The target is a GNAT family protein from Oligoflexus sp., and the sequence used here may be just one domain of it.

Target sequence: MENKSTILLEKTIQGHHLILRAPKPSDAVHVAEYWFGPASAHLLAFTDVTAFGTKEEVLAQTEKFFASISQQGPWSTLVMDVDGRPTGNVLINGLVPEEEALVHVHIWDPTLRRMGIASLLARDVFAYFLDAFKLKRLILQVQTENTPVIRLMESLGLQSEGTYFGKAAPICKEGNYKRFVIPRSQ

Starting binder: SDEEFMKEFNSLQKQQQELQRALEKVMKDDDDDDDDDSRKKRRMLLFLIQLQQEKQLQAYIDWLKRKKQ

The two are predicted to dock like this:
Amino acid sequence: MENKSTILLEKTIQGHHLILRAPKPSDAVHVAEYWFGPASAHLLAFTDVTAFGTKEEVLAQTEKFFASISQQGPWSTLVMDVDGRPTGNVLINGLVPEEEALVHVHIWDPTLRRMGIASLLARDVFAYFLDAFKLKRLILQVQTENTPVIRLMESLGLQSEGTYFGKAAPICKEGNYKRFVIPRSQ
Amino acid sequence: SDEEFMKEFNSLQKQQQELQRALEKVMKDDDDDDDDDSRKKRRMLLFLIQLQQEKQLQAYIDWLKRKKQ
């Protein structure tokens, strides 16, 4: 029996069918491929993926986690579908009540054309997290070498607050990071 | 109540900080180590941190629902 996941938003733009939804266990394969697949070489510049374990362990743990997620929101992780294909997820952590959270954008589909289309959902995802969790801002921290994410943020009209040297998380490499602040639209 | 939320949230944050410090120690002590015990310890700590973050979010969501009343 096929499990359905709750759809938060569905729209058609420029002939593309876009869905923002809760994750489901079948999405876990895309998470494992994001970290361990052939296209992951750029991630090794940012993250020590061996800290997660093996690809098979990450798959199993992610399947379990997605299966535990409530069908009733709000959700801390959302998946973006473009034309029926899952293309990435966006998640928050690092909550400071009523103030901010860290937001993380993971693009599973490596094609720039699909990533460009998924950016049309990025504003909706950020607005969702800001509203659902009653936050003043989201913080995105990204290594300066991660050009695709930086270009995504700039295409949304956001400017980085600057560059800092450090480590964004225990599994991240020390390096130069850009910090983007995503405010409430008001 | 707001006091009950803050007590619960701070306790969850303290537990997460302890898990993060434990993870940092494991990663520092086990540089290139491919030992099965080290990998299992890192995985367990990462999984527990994920669960802790979800607990914090759920507590916050529950508090927001009550505060909206």

The site runs from Ala51, Phe52 and Pro170 of the target, past Phe65, to a patch formed by Leu95, Pro97, Glu98 and Phe133. The binder covers it with two helices. Nothing here is measured in a lab: structures and outcomes alike come from computation. Each mutant is built on, and compared with, the best design so far, called the reference. Mutations are always in the binder.

## Mutant 1: position 43

Leucine goes in place of Arg43, which lies in the second helix against target Phe52, Gly53 and Glu57 and forms a salt bridge with the last. Computed binding goes up sharply, and this becomes the reference. Leu43 contacts target Phe52, Glu57 and Gln61, while binder Leu23 and Met27 also settle onto Phe52. A nonpolar cluster around that ring is probably worth more than the lost salt bridge.

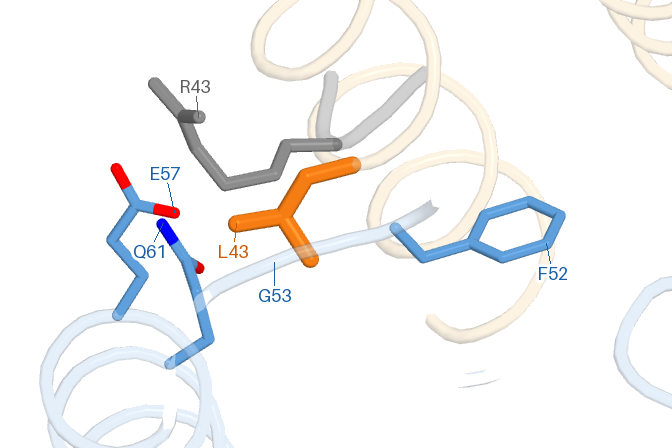
Leucine in place of Arg43 near target Phe52, Gly53, Glu57 and Gln61, with the old side chain gray, the new one orange and target residues blue. The close-ups each come from a single predicted structure, whose polar contacts are dashed; a bond that most other predictions lack is treated as absent in the text.

## Mutant 2: positions 40, 43 and 47

This mutant has leucine in place of Lys40, methionine in place of Leu43 and tyrosine in place of Phe47. Lys40 grazes target Glu57, Leu43 sits on Phe52, Glu57 and Gln61, and Phe47 meets Gln61. The modelled interface deteriorates. Leu40 finds no steady partner, and Tyr47 adds target Lys64. Met43, Leu23 and Met27 all leave target Phe52, a plausible cause, though no mutation is isolated.

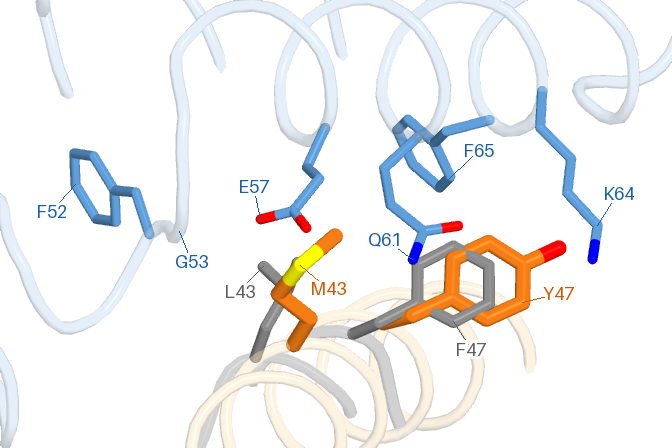
Methionine in place of Leu43 and tyrosine in place of Phe47, near target Phe52, Glu57, Gln61 and Lys64.

## Mutant 3: position 5

In the first helix, leucine goes in place of Phe5, which rests on target Pro97. The mutation is predicted to diminish binding. Leu5 makes no lasting contact, and binder Met6 meets the proline instead. Aromatic rings stack well on proline, and leucine may be too short to substitute.

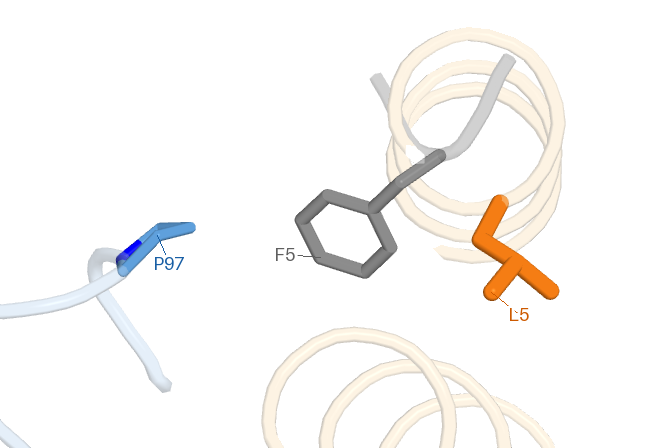
Leucine in place of Phe5, beside target Pro97.

## Mutant 4: positions 47, 60 and 64

The second helix takes tyrosine in place of Phe47, tryptophan in place of Tyr60 and glycine in place of Leu64. Phe47 touches target Gln61, and Leu64 covers Phe133 and Lys134. Tyr60 lies against target Leu95, Pro97, Glu98 and Phe133 and hydrogen-bonds to the nearby backbone. Computed binding goes down steeply, and the binder cannot be placed reliably. Tryptophan may crowd the patch, and glycine may both uncover it and loosen the helix.

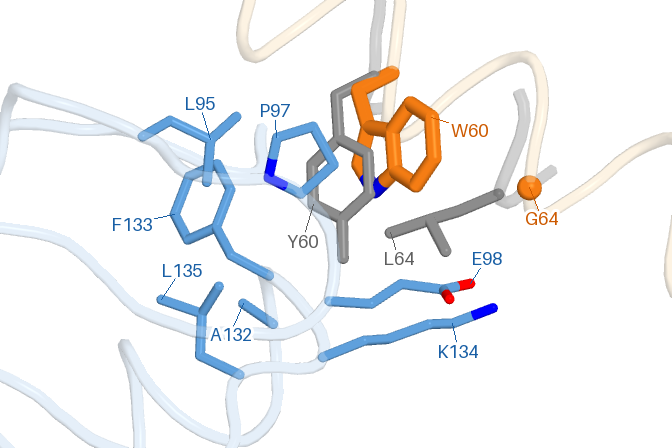
Tryptophan in place of Tyr60 and glycine in place of Leu64, with target Leu95, Pro97, Glu98, Phe133 and Lys134.

## Mutant 5: positions 20, 50 and 51

Here the binder has glutamate in place of Gln20, phenylalanine in place of Gln50 and tyrosine in place of Leu51. Gln20 has no steady partner, Gln50 lies on target Phe65, and Leu51 only brushes it. The modelled interface improves, and all three mutations pass into the reference. Phe50 and Tyr51 both meet target Phe65, Glu20 reaches Pro170, and binder Leu46 gains Trp35. Aromatic packing around Phe65 is a likely contributor, though this mutant cannot divide the credit.

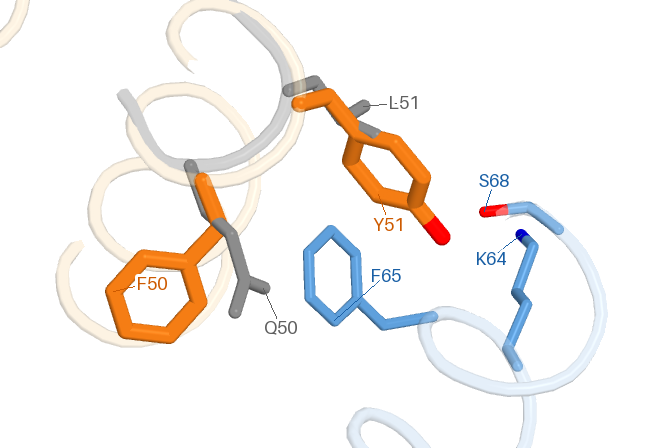
Phenylalanine in place of Gln50 and tyrosine in place of Leu51, near target Lys64, Phe65 and Ser68.

## Mutant 6: position 60

Asparagine goes in place of Tyr60, whose contacts with target Leu95, Pro97, Glu98 and Phe133 include backbone hydrogen bonds to the last two. Computed binding goes down. Asn60 keeps Leu95 and Phe133 but loses the rest, hydrogen bonds included. Tyrosine seems to suit this spot by combining a broad ring with a hydroxyl held far enough out to reach the backbone.

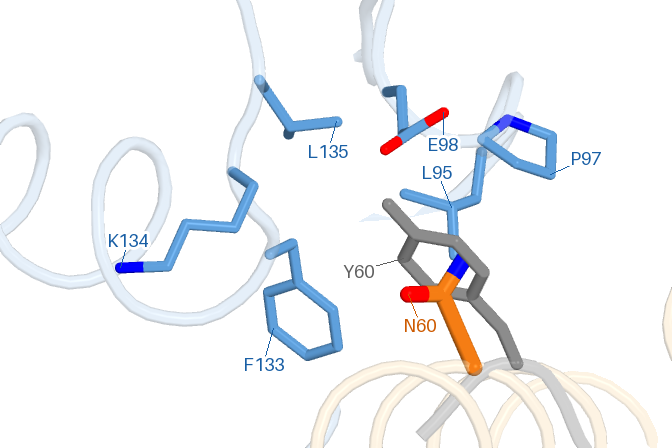
Asparagine in place of Tyr60, among target Leu95, Pro97, Glu98 and Phe133.

## Mutant 7: positions 16, 40 and 65

The mutations are leucine in place of Gln16, leucine in place of Lys40 and glutamate in place of Lys65. The first two residues have no regular partner, and Lys65 skims target Gln72. Computed binding holds about steady, and the reference is kept. Of the new side chains only Leu40 reaches the target, faintly, at Glu57. These positions appear too peripheral to matter much.

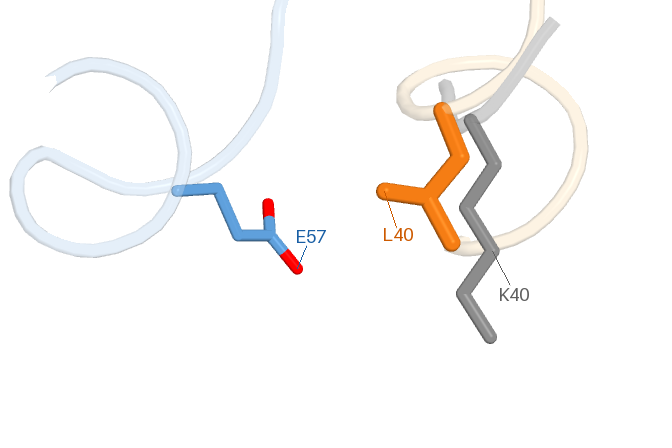
Leucine in place of Lys40, near target Glu57.

## Mutant 8: position 63

Tyrosine goes in place of Trp63, which leans on target Glu98. The modelled interface is essentially unchanged, so tryptophan stays. The smaller ring hardly reaches Glu98, suggesting that this contact contributes little.

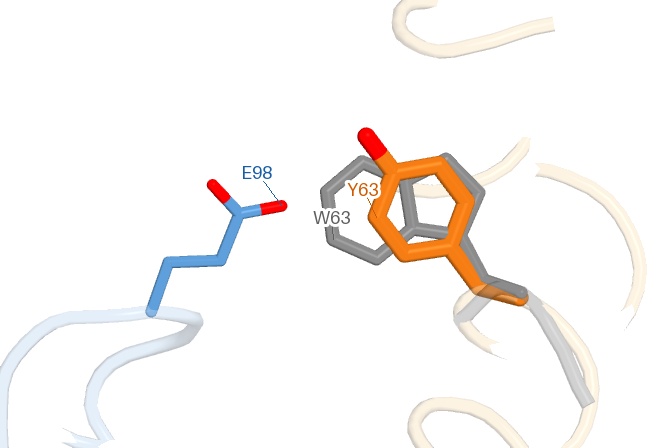
Tyrosine in place of Trp63, next to target Glu98.

## Mutant 9: positions 40, 42 and 68

This mutant carries leucine in place of Lys40, lysine in place of Arg42 and alanine in place of Lys68. Neither original lysine has a steady contact, while Arg42 lies along target Ala51 and Phe52 and hydrogen-bonds to the Ala51 backbone. The set is predicted to leave binding much as it is, and is not adopted. Leu40 and Ala68 stay clear of the target. Lys42 keeps the packing without the hydrogen bond, so a long, positive side chain may be enough.

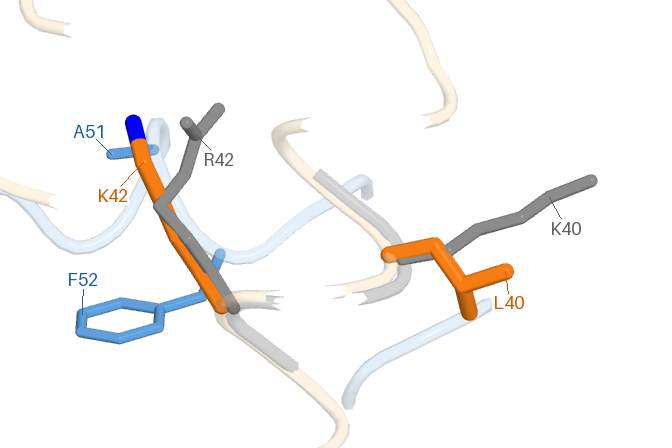
Lysine in place of Arg42 and leucine in place of Lys40, with target Ala51 and Phe52.

## Mutant 10: positions 46, 60 and 63

The binder receives valine in place of Leu46, glutamine in place of Tyr60 and tyrosine in place of Trp63. Leu46 touches target Trp35 and Phe52, Tyr60 fills the patch around Phe133, and Trp63 meets Glu98. Computed binding goes down by a wide margin. Val46 loses Trp35, and Tyr63 only skims Glu98. Gln60 still hydrogen-bonds to the Phe133 backbone but gives up Glu98 and packing against Phe133. Since Tyr63 alone is neutral, the smaller side chains at 46 and 60 are the likelier causes.

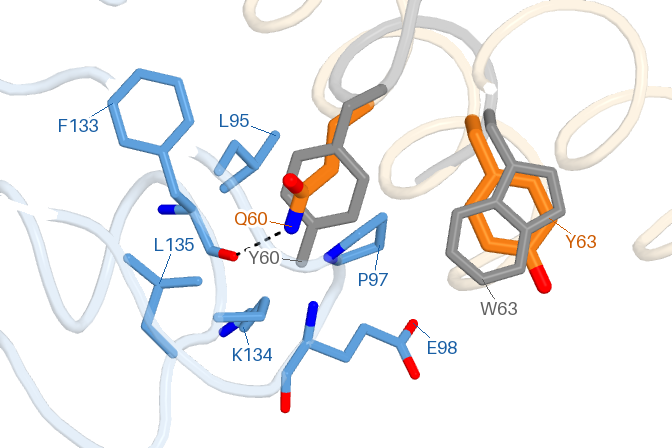
Glutamine in place of Tyr60 and tyrosine in place of Trp63, near target Leu95, Pro97, Glu98 and Phe133.

## Mutant 11: positions 9, 47 and 60

Valine goes in place of Phe9, leucine in place of Phe47 and serine in place of Tyr60. Phe9 shares target Leu95 and Pro97 with Tyr60, and Phe47 now spans Gln61, Thr62 and Phe65. The modelled interface deteriorates severely, leaving no dependable placement of the binder. Removing three rings at once probably strips away too much nonpolar surface.

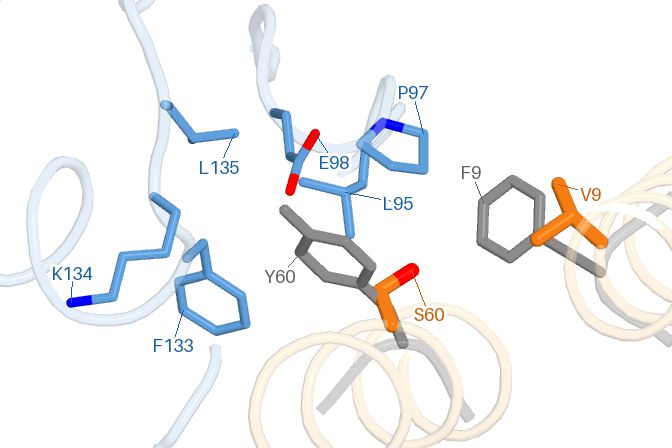
Serine in place of Tyr60 and valine in place of Phe9, with target Leu95, Pro97, Glu98 and Phe133.

## Mutant 12: positions 9, 57 and 67

This one has aspartate in place of Phe9, glycine in place of Leu57 and leucine in place of Lys67. Phe9 covers target Leu95 and Pro97, Leu57 touches Leu95 and Phe133, and Lys67 forms a salt bridge with Glu98. Together they are predicted to diminish binding greatly, and the binder's position becomes uncertain. Aspartate would bring charge to a nonpolar patch and glycine would leave a gap, but their effects cannot be separated.

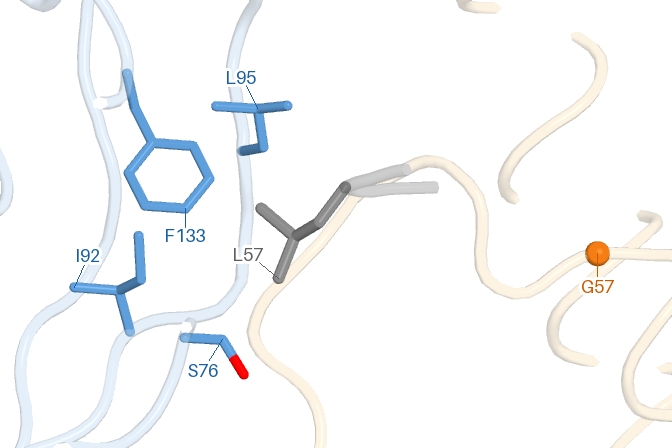
Glycine in place of Leu57, laid onto the reference's pose, with target Ser76, Ile92, Leu95 and Phe133.

## Mutant 13: positions 20, 24 and 60

The changes are isoleucine in place of Glu20, valine in place of Glu24 and phenylalanine in place of Tyr60. Both glutamates rest against target Pro170, and Tyr60 bonds to the backbone of Glu98 and Phe133. A large fall in computed binding follows. Ile20 keeps Pro170, which Val24 only grazes. Phe60 still covers Leu95, Pro97 and Phe133 but has no hydroxyl for hydrogen bonding. That loss is a reasonable suspect, although the first-helix mutations may share the blame.

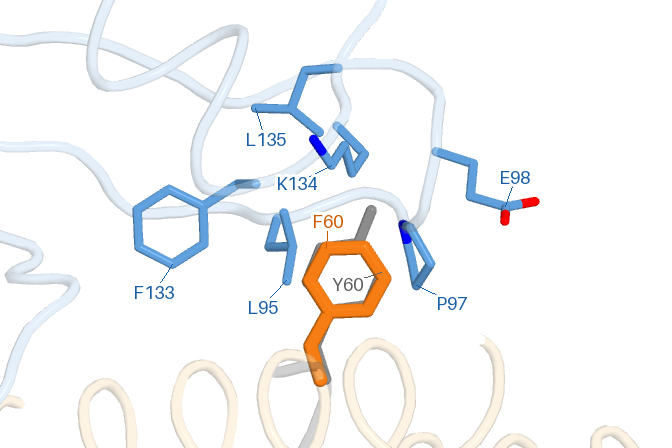
Phenylalanine in place of Tyr60, among target Leu95, Pro97, Glu98 and Phe133.

## Mutant 14: positions 24, 43 and 51

Arginine goes in place of Glu24, proline in place of Leu43 and tryptophan in place of Tyr51. The original residues contact target Pro170, the Phe52 region and Phe65, respectively. The modelled interface deteriorates. Arg24 retains Pro170, and Trp51 adds Ser68 to Phe65. Pro43 touches only target Gly53, and binder Leu23 and Met27 come away from Phe52. As in mutant 2, the cluster there breaks up, perhaps helped by proline straining the helix.

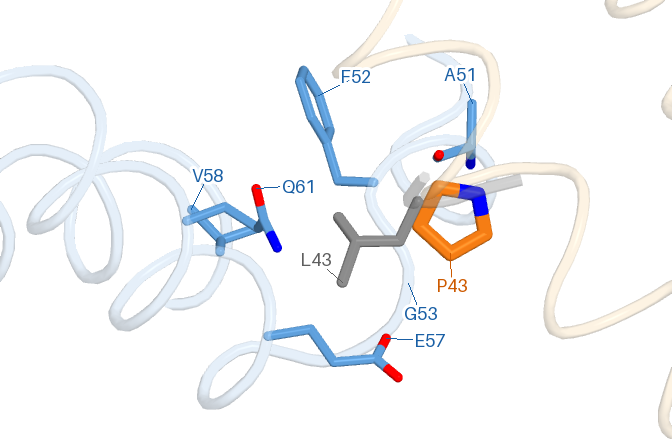
Proline in place of Leu43, near target Phe52, Gly53, Glu57 and Gln61.

## Mutant 15: position 42

Glutamate goes in place of Arg42, the residue that lines target Ala51 and Phe52 and bonds to the Ala51 backbone. This is predicted to diminish binding strongly. Glu42 makes only glancing contact with Ala51, and binder Leu46 loses target Trp35. Because lysine is tolerated without the hydrogen bond, the shorter reach or reversed charge is the more likely explanation.

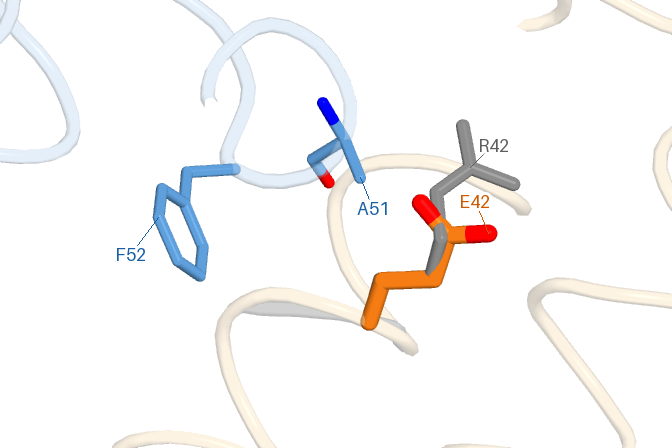
Glutamate in place of Arg42, beside target Ala51 and Phe52.

## Mutant 16: positions 9, 61 and 67

The binder takes isoleucine in place of Phe9, valine in place of Ile61 and asparagine in place of Lys67. Phe9 lies on target Leu95 and Pro97, Ile61 on Pro74 and Phe133, and Lys67 pairs with Glu98. Computed binding shows no real change, and the reference stands. Val61 keeps both partners, while Ile9 and Asn67 lose theirs. The Phe9 ring and the salt bridge thus seem dispensable, at least in this combination.

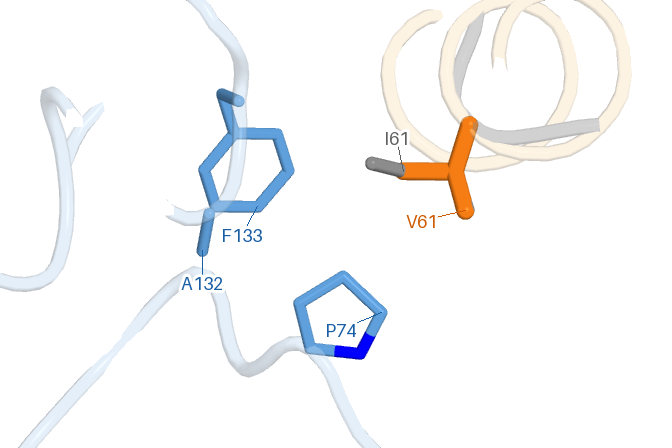
Valine in place of Ile61, near target Pro74, Ala132 and Phe133.

## Mutant 17: position 50

Methionine goes in place of Phe50, which sits against target Phe65. Computed binding goes down. Met50 still touches Phe65, while binder Glu20 and Glu24 slip off target Pro170. A flat, rigid ring may fit Phe65 better than a flexible chain, though the contacts alone do not establish this.

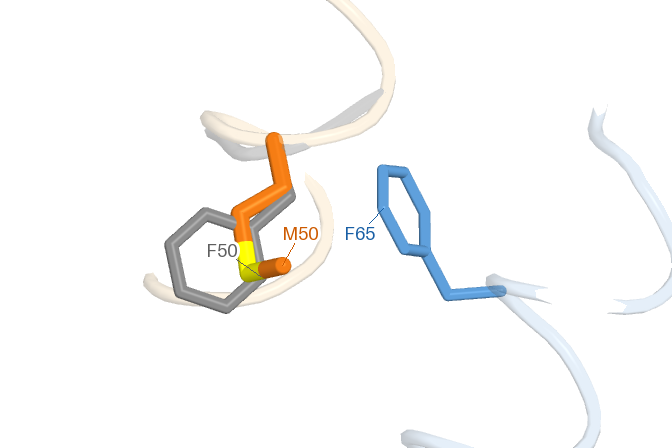
Methionine in place of Phe50, next to target Phe65.

## The resulting design

The best design is mutant 5, which carries Glu20, Leu43, Phe50 and Tyr51. Its interface is modelled with confidence, and its predicted binding is far above that of the starting binder.

Final binder: SDEEFMKEFNSLQKQQQELERALEKVMKDDDDDDDDDSRKKRLMLLFLIFYQQEKQLQAYIDWLKRKKQ

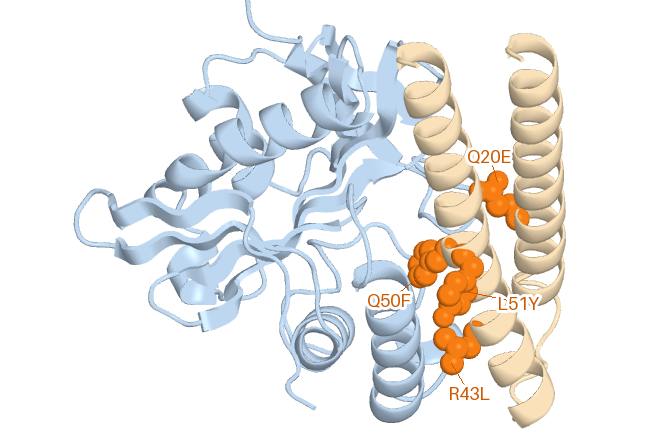
The whole final complex, with the target pale blue, the binder pale orange and side chains that differ from the start as orange spheres.

## What the target wants

The predictions favor a binder that covers three areas. At target Phe52, they favor leucine at binder position 43, supported by Leu23, Met27 and Leu46, with a long, positive side chain at 42. At target Phe65, they favor aromatic rings, especially phenylalanine at 50, flanked by Phe47 and Tyr51. At target Leu95, Pro97 and Phe133, they favor tyrosine at 60 for both packing and backbone hydrogen bonds, and phenylalanine at 5. Nonpolar side chains at 57, 61 and 64 complete that patch, though none is tested alone.

Binder positions 16, 40, 63, 65, 67 and 68 tolerate at least some substitution. The changes to avoid, by these predictions, are glutamate at 42, leucine at 5, methionine at 50 and any of the tested replacements for Tyr60, although only asparagine is tried there on its own. Methionine or proline at 43 and glycine at 57 or 64 also fare poorly, on the weaker evidence of combined mutations.